The target is a bacterial DUF6891 domain-containing protein, with this sequence: MNDTDKYILDTIRTYVWSDFYDASDVLQVIDDILEDKADEAMLRSAVAPEFEKKAIAEASWPNETDCDRLDRAFDQLNENGIIALQNAGYTMSDGLSDVGEELQQRGRANAKGYCFYHGQDLERAVSGGGLMIAFGDLDDDKTAKTKIGSLVRDVFESHGFSTEWNGDPETRIGIPNIEWKRRKSR

The starting design is a 90-residue minibinder: MEIDDEELKERLKKLLEIVFTEHPDIDDDDIDPDLVREKKRLLRILFFQVKKIKSILKEKGDKEGLEQLKKVVKEEFGDFMSDDDLEDLL

The predicted pose of the binder on its target:
């Protein structure tokens, strides 16, 4: 097994265990990143068994996981005038674009700020590296942005997460101890 | 830097050139949704390659190669990515 096969396998595992991607999504990722030296047949054949492994593992998880509390925190933020998006794009730029689209749909009067994590943040969190949350206000005002950051941090802490943030509106809020156990939809 | 590093660096350069040559309005809000999806796909391929190279260099303990990777990505592609995007990637 060469290094390309190993890295694509790790990517498959990350995407399966994230629970944001179904089998056709994972196969599309293989299509996008496949290289001539990769063992295509082996890689494609690894997808279904990995979903089966995850499905079996779900039975051993607590009734309430960190991902369940994360979902509720995002729901609460959205209920409180924050555009709160999970797995928003793949970069900070994508995430901000997704916020803009959501703002347009909801109307500016119905939102005071935003927060999100993007696909690279998701990959890091699935791999045990913690989760980073971007946030901001809608008027590019540092005082308002800091207030949004404090609100976002406080909501996550009220749902049982430890957070890391220095209070600087130009930094992101860290959730270093999140354990990524996200069940297939219930 | 080993022969693999130079080959992978050249592939990254080619992939980014495709992204920015084929989609010159990549930052435009009015871009056709099909072009936006293709932009996202091409950027995913770039990020995968950079992250794969980074993983290989880390496994080999090649700290000089890791610094050179950061330098090349910033020099060749820094004009097309925000500082935050570069920080997440590198």
């Amino acid at each position: 097994m060469n290094d390309t096969d190993k890295y694509i396998l790790d990517t498959i595992r990350t995407y399966v265990w994230s629970d944001f991607y179904d089998a056709s999504d994972v196969l599309q990722v293989i299509d996008d990143i496949l290289e001539d030296k990769a063992d295509e047949a082996m890689l494609r054949s690894a997808v279904a068994p990995e979903f089966e492994k995850k499905a079996i593992a779900e039975a051993s998880w607590p009734n309430e996981t960190d991902c369940d509390r994360l979902d509720r925190a995002f729901d609460q933020l959205n209920e409180n005038g924050i555009i709160a998006l999970q797995n928003a794009g793949y970069t900070m730029s994508d995430g901000l674009s997704d916020v803009g689209e959501e703002l347009q749909q909801r109307g500016r009067a119905n939102a005071k700020g935003y927060c999100f994590y993007h696909g690279q943040d998701l990959e890091r969190a699935v791999s045990g590296g913690g989760l980073m949350i971007a946030f901001g206000d809608l008027d590019d005002d540092k005082t308002a942005k800091t207030k949004i950051g404090s609100l976002v941090r406080d909501v996550f802490e009220s749902h049982g997460f430890s957070t890391e943030w220095n209070g600087d509106p130009e930094t992101r809020i860290g959730i270093p101890n999140i354990e990524w156990k996200r069940r297939k939809s219930r | 830097m080993e022969i693999d590093d130079e080959e992978l660096k050249e592939r990254l350069k080619k992939l980014l050139e495709i992204v920015f040559t084929e989609h010159p309005d990549i930052d435009d809000d009015d871009i056709d949704p099909d072009l936006v999806r293709e932009k996202k796909r091409l950027l995913r391929i770039l990020f995968f390659q950079v992250k794969k190279i980074k993983s290989i260099l880390k496994e080999k303990g090649d700290k000089e190669g890791l610094e050179q990777l950061k330098k090349v990505v910033k020099e060749e592609f820094g004009d097309f990515m925000s500082d935050d995007d570069l920080e997440d990637l590198l």

The binder's second helix lies across target residues Tyr7, Asp32, Ile33, Glu35 and Tyr90, while its fourth reaches Met92, Ser93 and Arg172. Every structure and outcome here is a model's prediction, untested by experiment. Each design is compared with its parent, the best so far. Changed residues are always the binder's, and their contact partners the target's.

Arg41 and Phe48, in helix 2, rest on Asp32 and on Tyr7 and Ile33 respectively, while Asp85, in helix 4, hydrogen-bonds to Met92 and Ser93. Do Arg41→Glu, Phe48→Tyr and Asp85→Asn loosen the binder's hold?

Result: Yes, the predicted hold is greatly reduced, and no reliable pose emerges. Glu41 may repel Asp32, though any of the changes could be responsible.

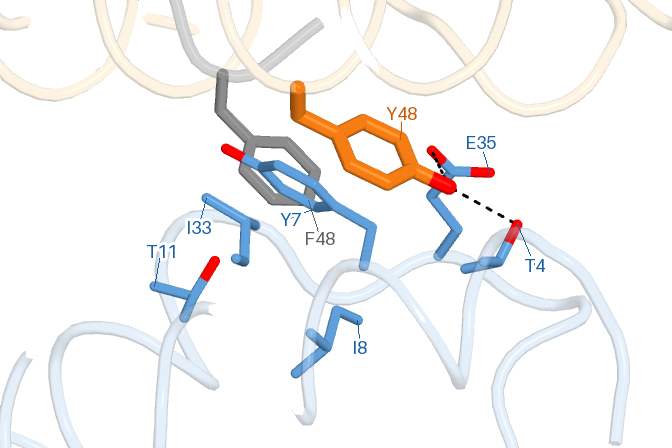
Phe48→Tyr, with the old side chain gray, the new one orange, and target residues including Tyr7 and Ile33 blue. Only one of the repeated predictions is pictured each time, with dashes for its possible hydrogen bonds; only those that persist from model to model count as bonds in the text.

Phe48 covers Tyr7 and Ile33. In helix 4, Asp88 bonds to His118 and Arg172, and Leu89 grazes Gln120. Does binding rise after Phe48→Val, Asp88→Asn and Leu89→Val?

Result: No, predicted binding falls steeply, with no trustworthy placement. Valine may be too short at 48, and neutral Asn88 cannot form a salt bridge.

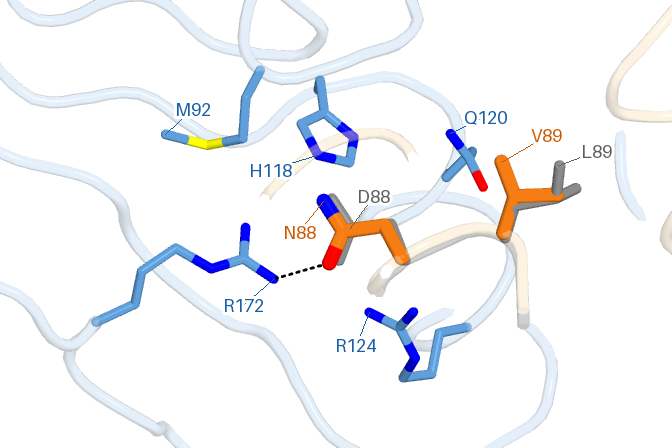
Asp88→Asn and Leu89→Val beside target His118, Gln120 and Arg172.

Along helix 2, Arg44 touches Tyr15 and Tyr90, Phe47 lies against Tyr90, Thr91 and Gln120, and Phe48 meets Tyr7 and Ile33. Do Arg44→Ala, Phe47→Met and Phe48→Trp improve on the parent?

Result: No, a predicted step backward, with the pose uncertain. Reshaping these large side chains together probably spoils the fit against the target's tyrosines.

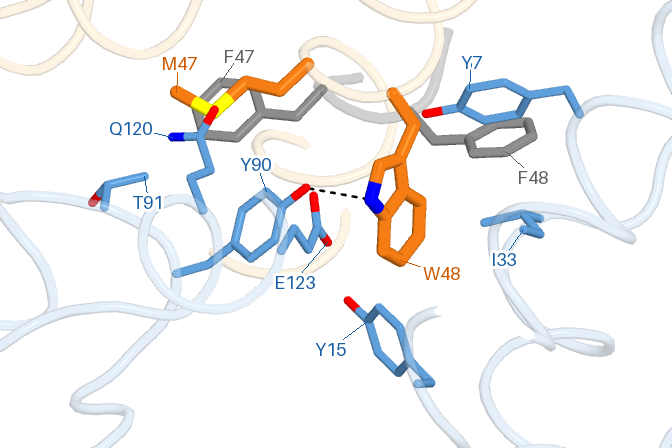
Phe48→Trp and Phe47→Met near target Tyr7, Ile33 and Tyr90.

Ile45, in helix 2, leans on Asp32, Phe47 on Tyr90, Thr91 and Gln120, and Leu89 lightly on Gln120. Are Ile45→Met, Phe47→Ile and Leu89→Tyr favourable or unfavourable?

Result: Unfavourable in the model, which cannot settle on a pose. Branched isoleucine may be a poor substitute for a flat ring against Tyr90.

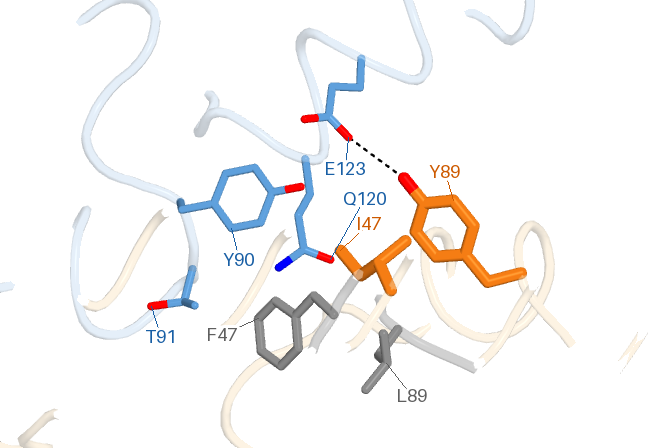
Phe47→Ile and Leu89→Tyr near target Tyr90 and Gln120.

Loop residues Ile26 and Asp30 have no lasting contacts, and Gln49, in helix 2, hydrogen-bonds to Glu35. Does a design with Ile26→Val, Asp30→Pro and Gln49→Lys retain less affinity?

Result: No, it is predicted to hold more, and becomes the parent. The binder shifts: Val26 meets Leu103 and Arg108, while Pro30 skims Gln104 and Lys49 skims Glu35. Binder Lys39 and Lys40 gain salt bridges to Asp94 and Asp98, although binder Arg11 loses its bridge to Glu35. The new seating may matter more than any single side chain.

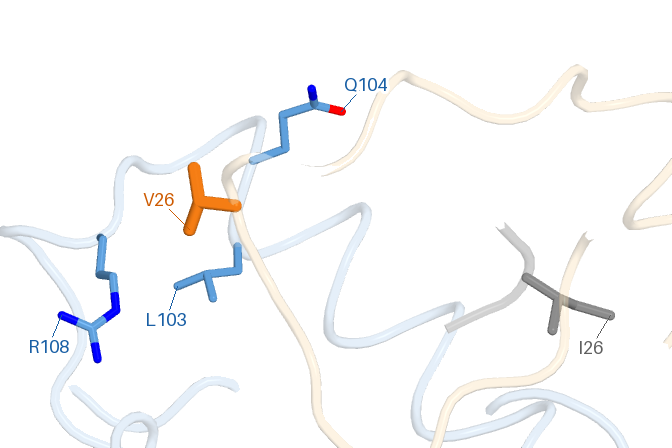
Ile26→Val near target Leu103 and Arg108, with the old binder laid onto the new pose.

Phe48 now touches Tyr7, Ile8 and Ile33, Asp85 bonds to the backbone of Met92 and Ser93, and Asp88 pairs with Arg124 and Arg172. How would Phe48→Gln, Asp85→Ala and Asp88→Glu fare?

Result: Likely far worse than the parent, with no dependable pose. Polar glutamine seems ill suited to a greasy patch, and alanine cannot accept those hydrogen bonds.

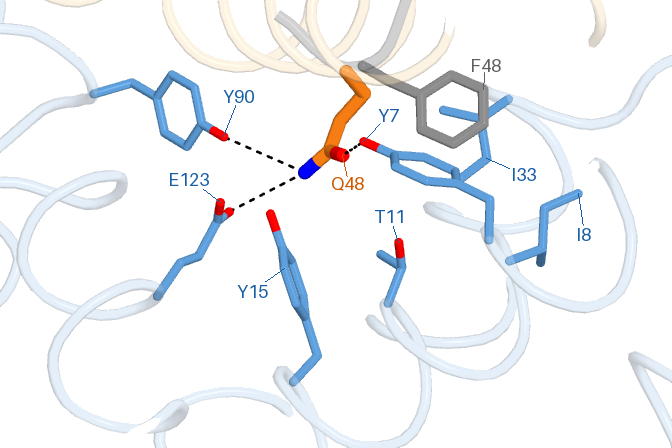
Phe48→Gln among target Tyr7, Ile8 and Ile33.

Arg41 forms a salt bridge with Asp32, Ile45 also touches Asp32, and Asp88 pairs with Arg124 and Arg172. Do Arg41→Lys, Ile45→Val and Asp88→Asn weaken the hold?

Result: Yes, the modelled hold is reduced. Lys41 and Val45 still touch Asp32, but the salt bridge is gone, and Asn88 only brushes His118, Gln120 and Arg172. Lost charge pairing is a plausible cause.

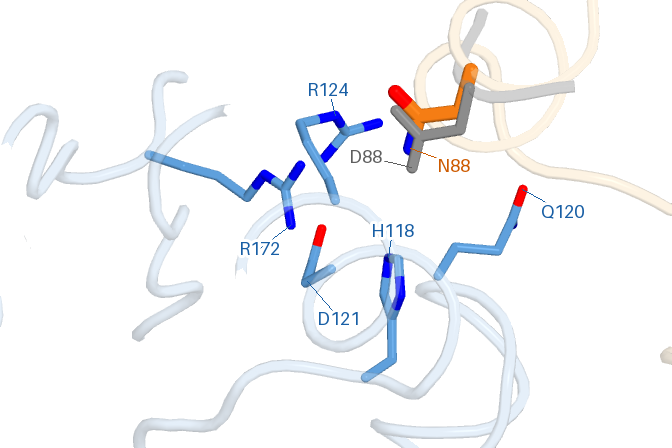
Asp88→Asn near target His118, Arg124 and Arg172.

Pro24, in the loop, rests on Val99 and Tyr114. In helix 2, Leu43 touches Thr91 and Asp94, and Lys52 contacts Thr4, Tyr7 and Glu35. Does binding rise after Pro24→Glu, Leu43→Val and Lys52→Asn?

Result: No, predicted binding stays about flat, and the parent is kept. Glu24 loses contact and Val43 just reaches Thr91, while Asn52 hydrogen-bonds to Thr4 and Glu35 and stays on Tyr7. Position 52 may not need a positive charge.

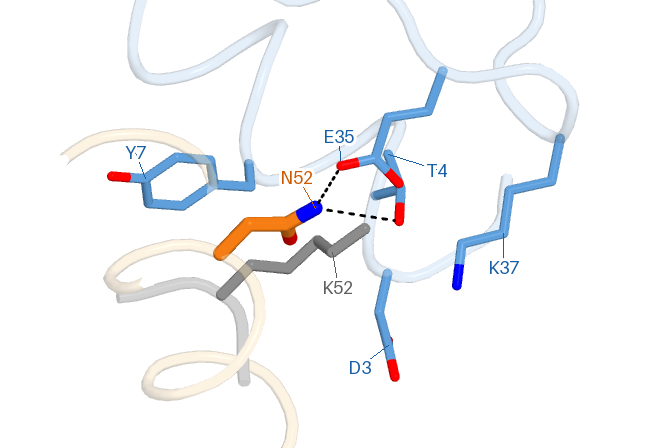
Lys52→Asn beside target Thr4, Tyr7 and Glu35.

Pro24 sits on Val99 and Tyr114, Pro30 grazes Gln104, and Phe47 spans Tyr90, Thr91 and Gln120. Are Pro24→Met, Pro30→Ile and Phe47→Leu an improvement?

Result: No, a step backward in the prediction. Neither new loop residue keeps a contact, and Leu47 reaches only Tyr90. Since the previous design tolerated losing Pro24's contacts, suspicion falls more on the missing ring or a looser loop without Pro30.

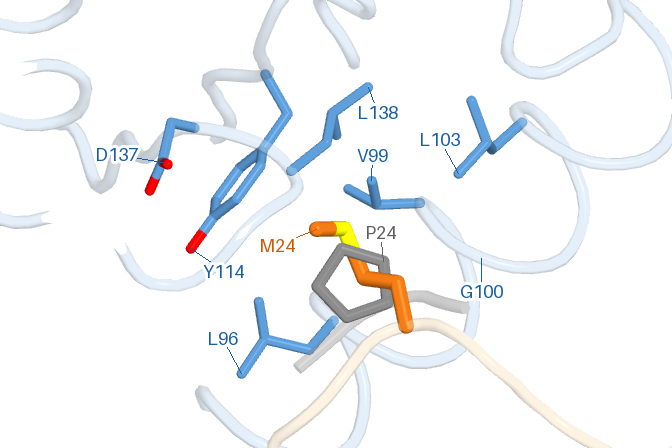
Pro24→Met near target Val99 and Tyr114.

Loop residues Asp25 and Ser82 lightly touch Gly100 and Met92 respectively, while Asp85 bonds to the backbone of Met92 and Ser93. Are Asp25→Tyr, Ser82→Ala and Asp85→Leu favourable or unfavourable?

Result: Strongly unfavourable by prediction, with no credible pose. Leucine cannot satisfy the backbone groups that aspartate binds, making it the likeliest culprit.

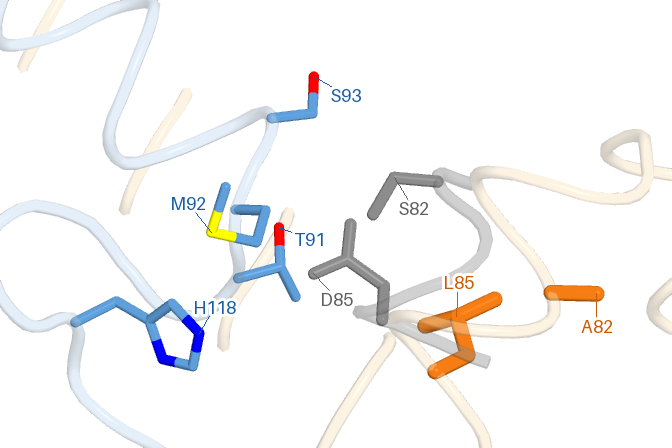
Asp85→Leu and Ser82→Ala near target Met92 and Ser93, with the variant laid onto the earlier design's pose.

Val26 lies on Leu103 and Arg108, Phe48 on Tyr7, Ile8 and Ile33, and Asp85 on Thr91, Met92 and Ser93. Do Val26→Glu, Phe48→Tyr and Asp85→Gln leave less affinity?

Result: Yes, the design is expected to retain less. Glu26 only skims Gln104 and Arg108, Tyr48 loses Ile8, and Gln85 bonds to Ser93 without the backbone bonds. These losses probably add up.

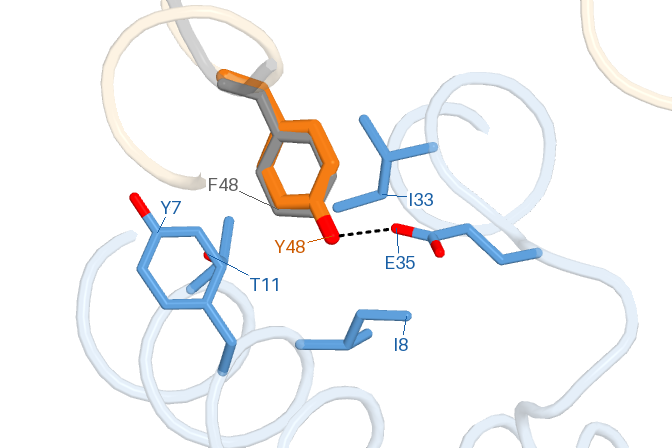
Phe48→Tyr near target Tyr7, Ile8 and Ile33.

His23, in the loop, touches Asp140, Ile45 touches Asp32, and Phe48 covers Tyr7, Ile8 and Ile33. How would His23→Lys, Ile45→Thr and Phe48→Leu fare?

Result: Likely better than the parent, which this design replaces. Lys23 makes no lasting contact, Thr45 stays on Asp32, and Leu48 nestles against Thr11 and Ile33, with a backbone hydrogen bond to Tyr7. Binder Asp85 adds bonds to Thr91 and Ser93, while binder Lys40 loses Asp94 and Asp98. Smaller side chains may let the helix settle better.

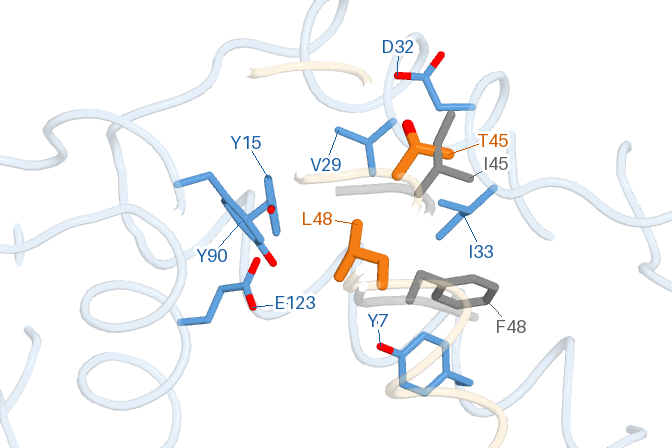
Phe48→Leu and Ile45→Thr near target Tyr7, Asp32 and Ile33.

Ile3, near the binder's N-terminus, has no regular partner. In helix 2, Lys40 touches Gly89 and Leu43 touches Asp94. Do Ile3→Val, Lys40→His and Leu43→Thr loosen the hold?

Result: No, the predicted hold becomes firmer, and this is the new parent. His40 keeps Gly89 and hydrogen-bonds to Asp94 and Asp98, while Thr43 makes only glancing contacts and Val3 none. Histidine's ring can donate hydrogen bonds to acids, which plausibly explains the gain, though it is not tried alone.

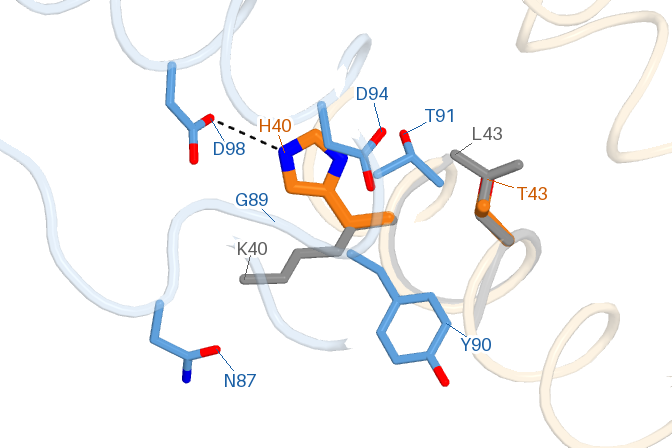
Lys40→His and Leu43→Thr near target Gly89, Asp94 and Asp98.

Arg41 pairs with Asp32, Leu48 meets Tyr7, Thr11 and Ile33, and Lys51, also in helix 2, bonds to Gln120 and Glu123. Does binding rise after Arg41→Lys, Leu48→Phe and Lys51→Glu?

Result: No, computed binding falls sharply. Lys41 keeps the salt bridge, but Phe48 touches only Tyr7, Glu51 gives up its partners and merely brushes Tyr7, and binder His40 loses Gly89 and Asp98. The bulkier ring may unseat the helix.

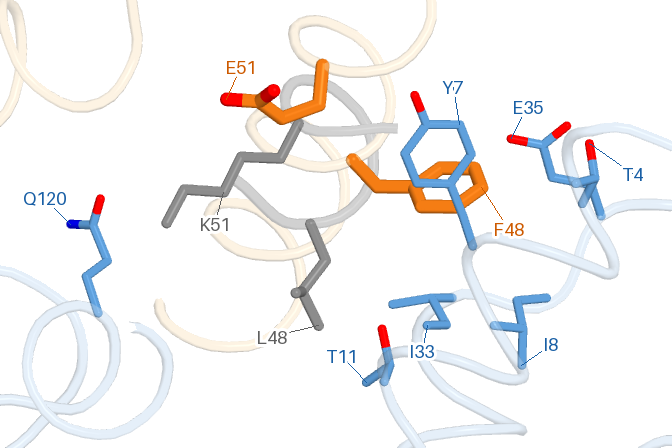
Leu48→Phe and Lys51→Glu near target Tyr7, Ile33 and Gln120.

Loop residue Asp28 bonds through its backbone to Gln104, Thr43 grazes Tyr90, Thr91 and Asp94, and Asp88 bonds to His118 and Arg172. Do Asp28→Ala, Thr43→Tyr and Asp88→Phe improve on the parent?

Result: No, a predicted step backward. Ala28 keeps the backbone bond, Tyr43 rests on Thr91, and Phe88 spreads over His118, Gln120, Arg124 and Arg172. Yet the salt bridge is gone, as are binder His40's bonds to Asp94 and Asp98. Extra packing apparently cannot replace these polar contacts.

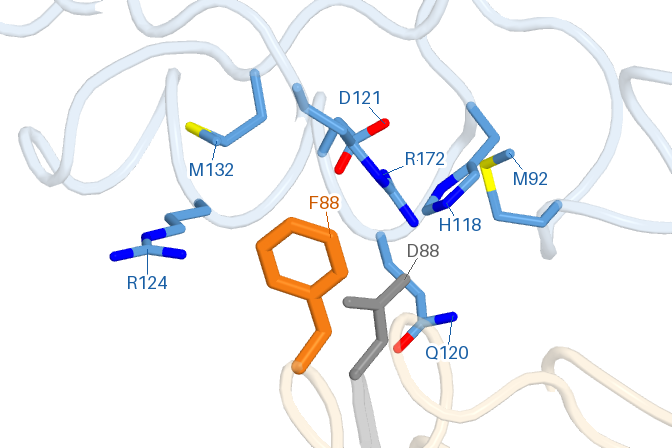
Asp88→Phe among target His118, Gln120, Arg124 and Arg172.

Val26 touches Leu103 and Arg108, Arg44 lies on Tyr15 and Tyr90 while pairing with Asp32, and Thr45 touches Asp32. Are Val26→Leu, Arg44→Gln and Thr45→Ser favourable or unfavourable?

Result: Unfavourable in the model. Leu26 moves to Val99, Gln44 hydrogen-bonds to Tyr15 and Tyr21, and Ser45 bonds to Asp32's backbone. Losing the salt bridge, along with binder Asp85's bonds to Ser93, may outweigh these gains.

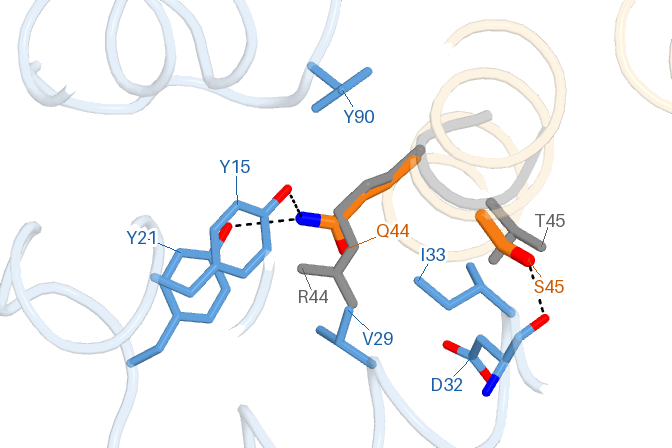
Arg44→Gln and Thr45→Ser near target Tyr15, Tyr21, Asp32 and Tyr90.

Lys51 bonds to Gln120 and Glu123. Lys52 touches Thr4 and Tyr7 and pairs with Glu35, close to the target's like-charged Lys37. Asp84, in helix 4, rests on Met92. Do Lys51→Asp, Lys52→Met and Asp84→Gln leave less affinity?

Result: No, the design is predicted to hold more, and becomes the parent. Asp51 hydrogen-bonds to Tyr7, Met52 extends its packing to Ile8, Gln84 stays on Met92, and binder Lys49 takes over the salt bridge to Glu35. Methionine probably suits this partly greasy patch. The earlier setback with Glu51 is thus unlikely to reflect negative charge alone.

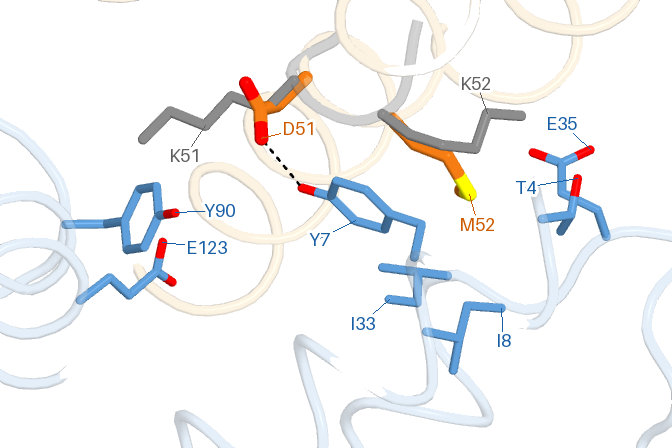
Lys52→Met and Lys51→Asp near target Tyr7, Ile8 and Glu35.

Val36, in helix 2, touches Glu101, Thr45 touches Asp32, and Asp85 bonds to Thr91, Met92 and Ser93. How would Val36→His, Thr45→Phe and Asp85→Tyr fare?

Result: Likely far worse than the parent. His36 bonds to Asp98 and Glu101 and Phe45 stays on Asp32, but the binder shifts and Tyr85 has no stable contact. Losing the aspartate's anchoring bonds probably dominates.

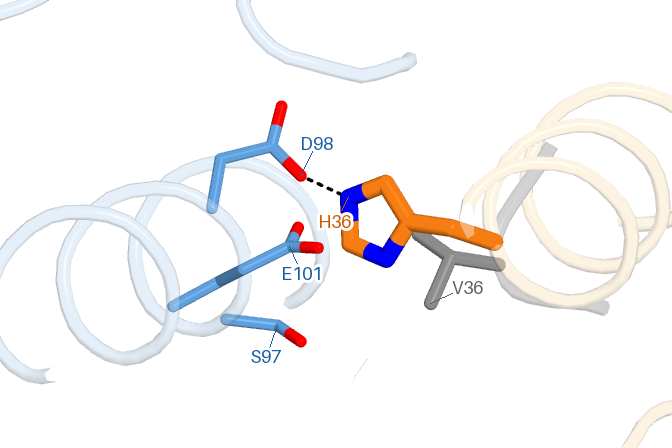
Val36→His beside target Asp98 and Glu101.

The best design overall is the one that introduced Lys51→Asp, Lys52→Met and Asp84→Gln, predicted to bind far better than the start and with a confidently modelled interface: MEVDDEELKERLKKLLEIVFTEKPDVDDDPIDPDLVREKHRLTRTLFLKVDMIKSILKEKGDKEGLEQLKKVVKEEFGDFMSDQDLEDLL

It also carries Ile3→Val, His23→Lys, Ile26→Val, Asp30→Pro, Lys40→His, Leu43→Thr, Ile45→Thr, Phe48→Leu and Gln49→Lys.

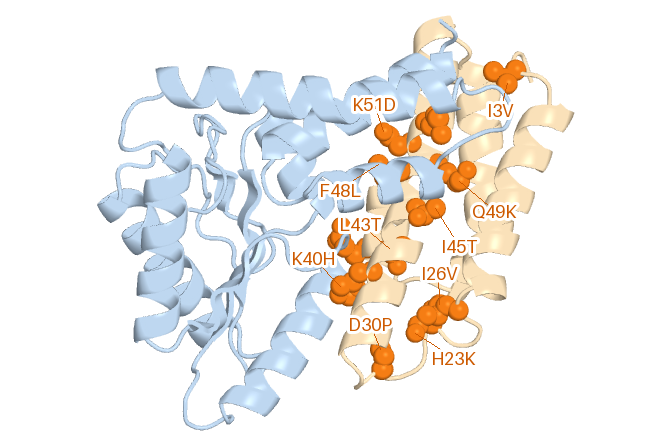
The final complex, with the target pale blue, the binder pale orange, and side chains that differ from the start as orange spheres.

Because changes come in groups, what this target wants at each position is an inference. The predictions favor a second helix with medium-sized hydrophobic side chains, Leu48 and Met52, facing the target patch around Tyr7, Ile8 and Ile33. Nearby, they favor Asp51 bonding to target Tyr7, and Phe47 and Arg44 lying on target Tyr90. The target's acids are best met with positive charges or hydrogen-bond donors: binder Lys39 and His40 at Asp94, His40 also at Asp98, Arg41 and a compact Thr45 at Asp32, and Lys49 at Glu35.

In the binder's fourth helix, the predictions favor keeping Asp85 against target Thr91, Met92 and Ser93. Every design that replaces it fares worse, as does every one replacing Phe47 or Asp88, although Asp88 is not among the final design's main contacts. They disfavor bulkier rings or polar side chains at 48, and trading established polar bonds for extra bulk.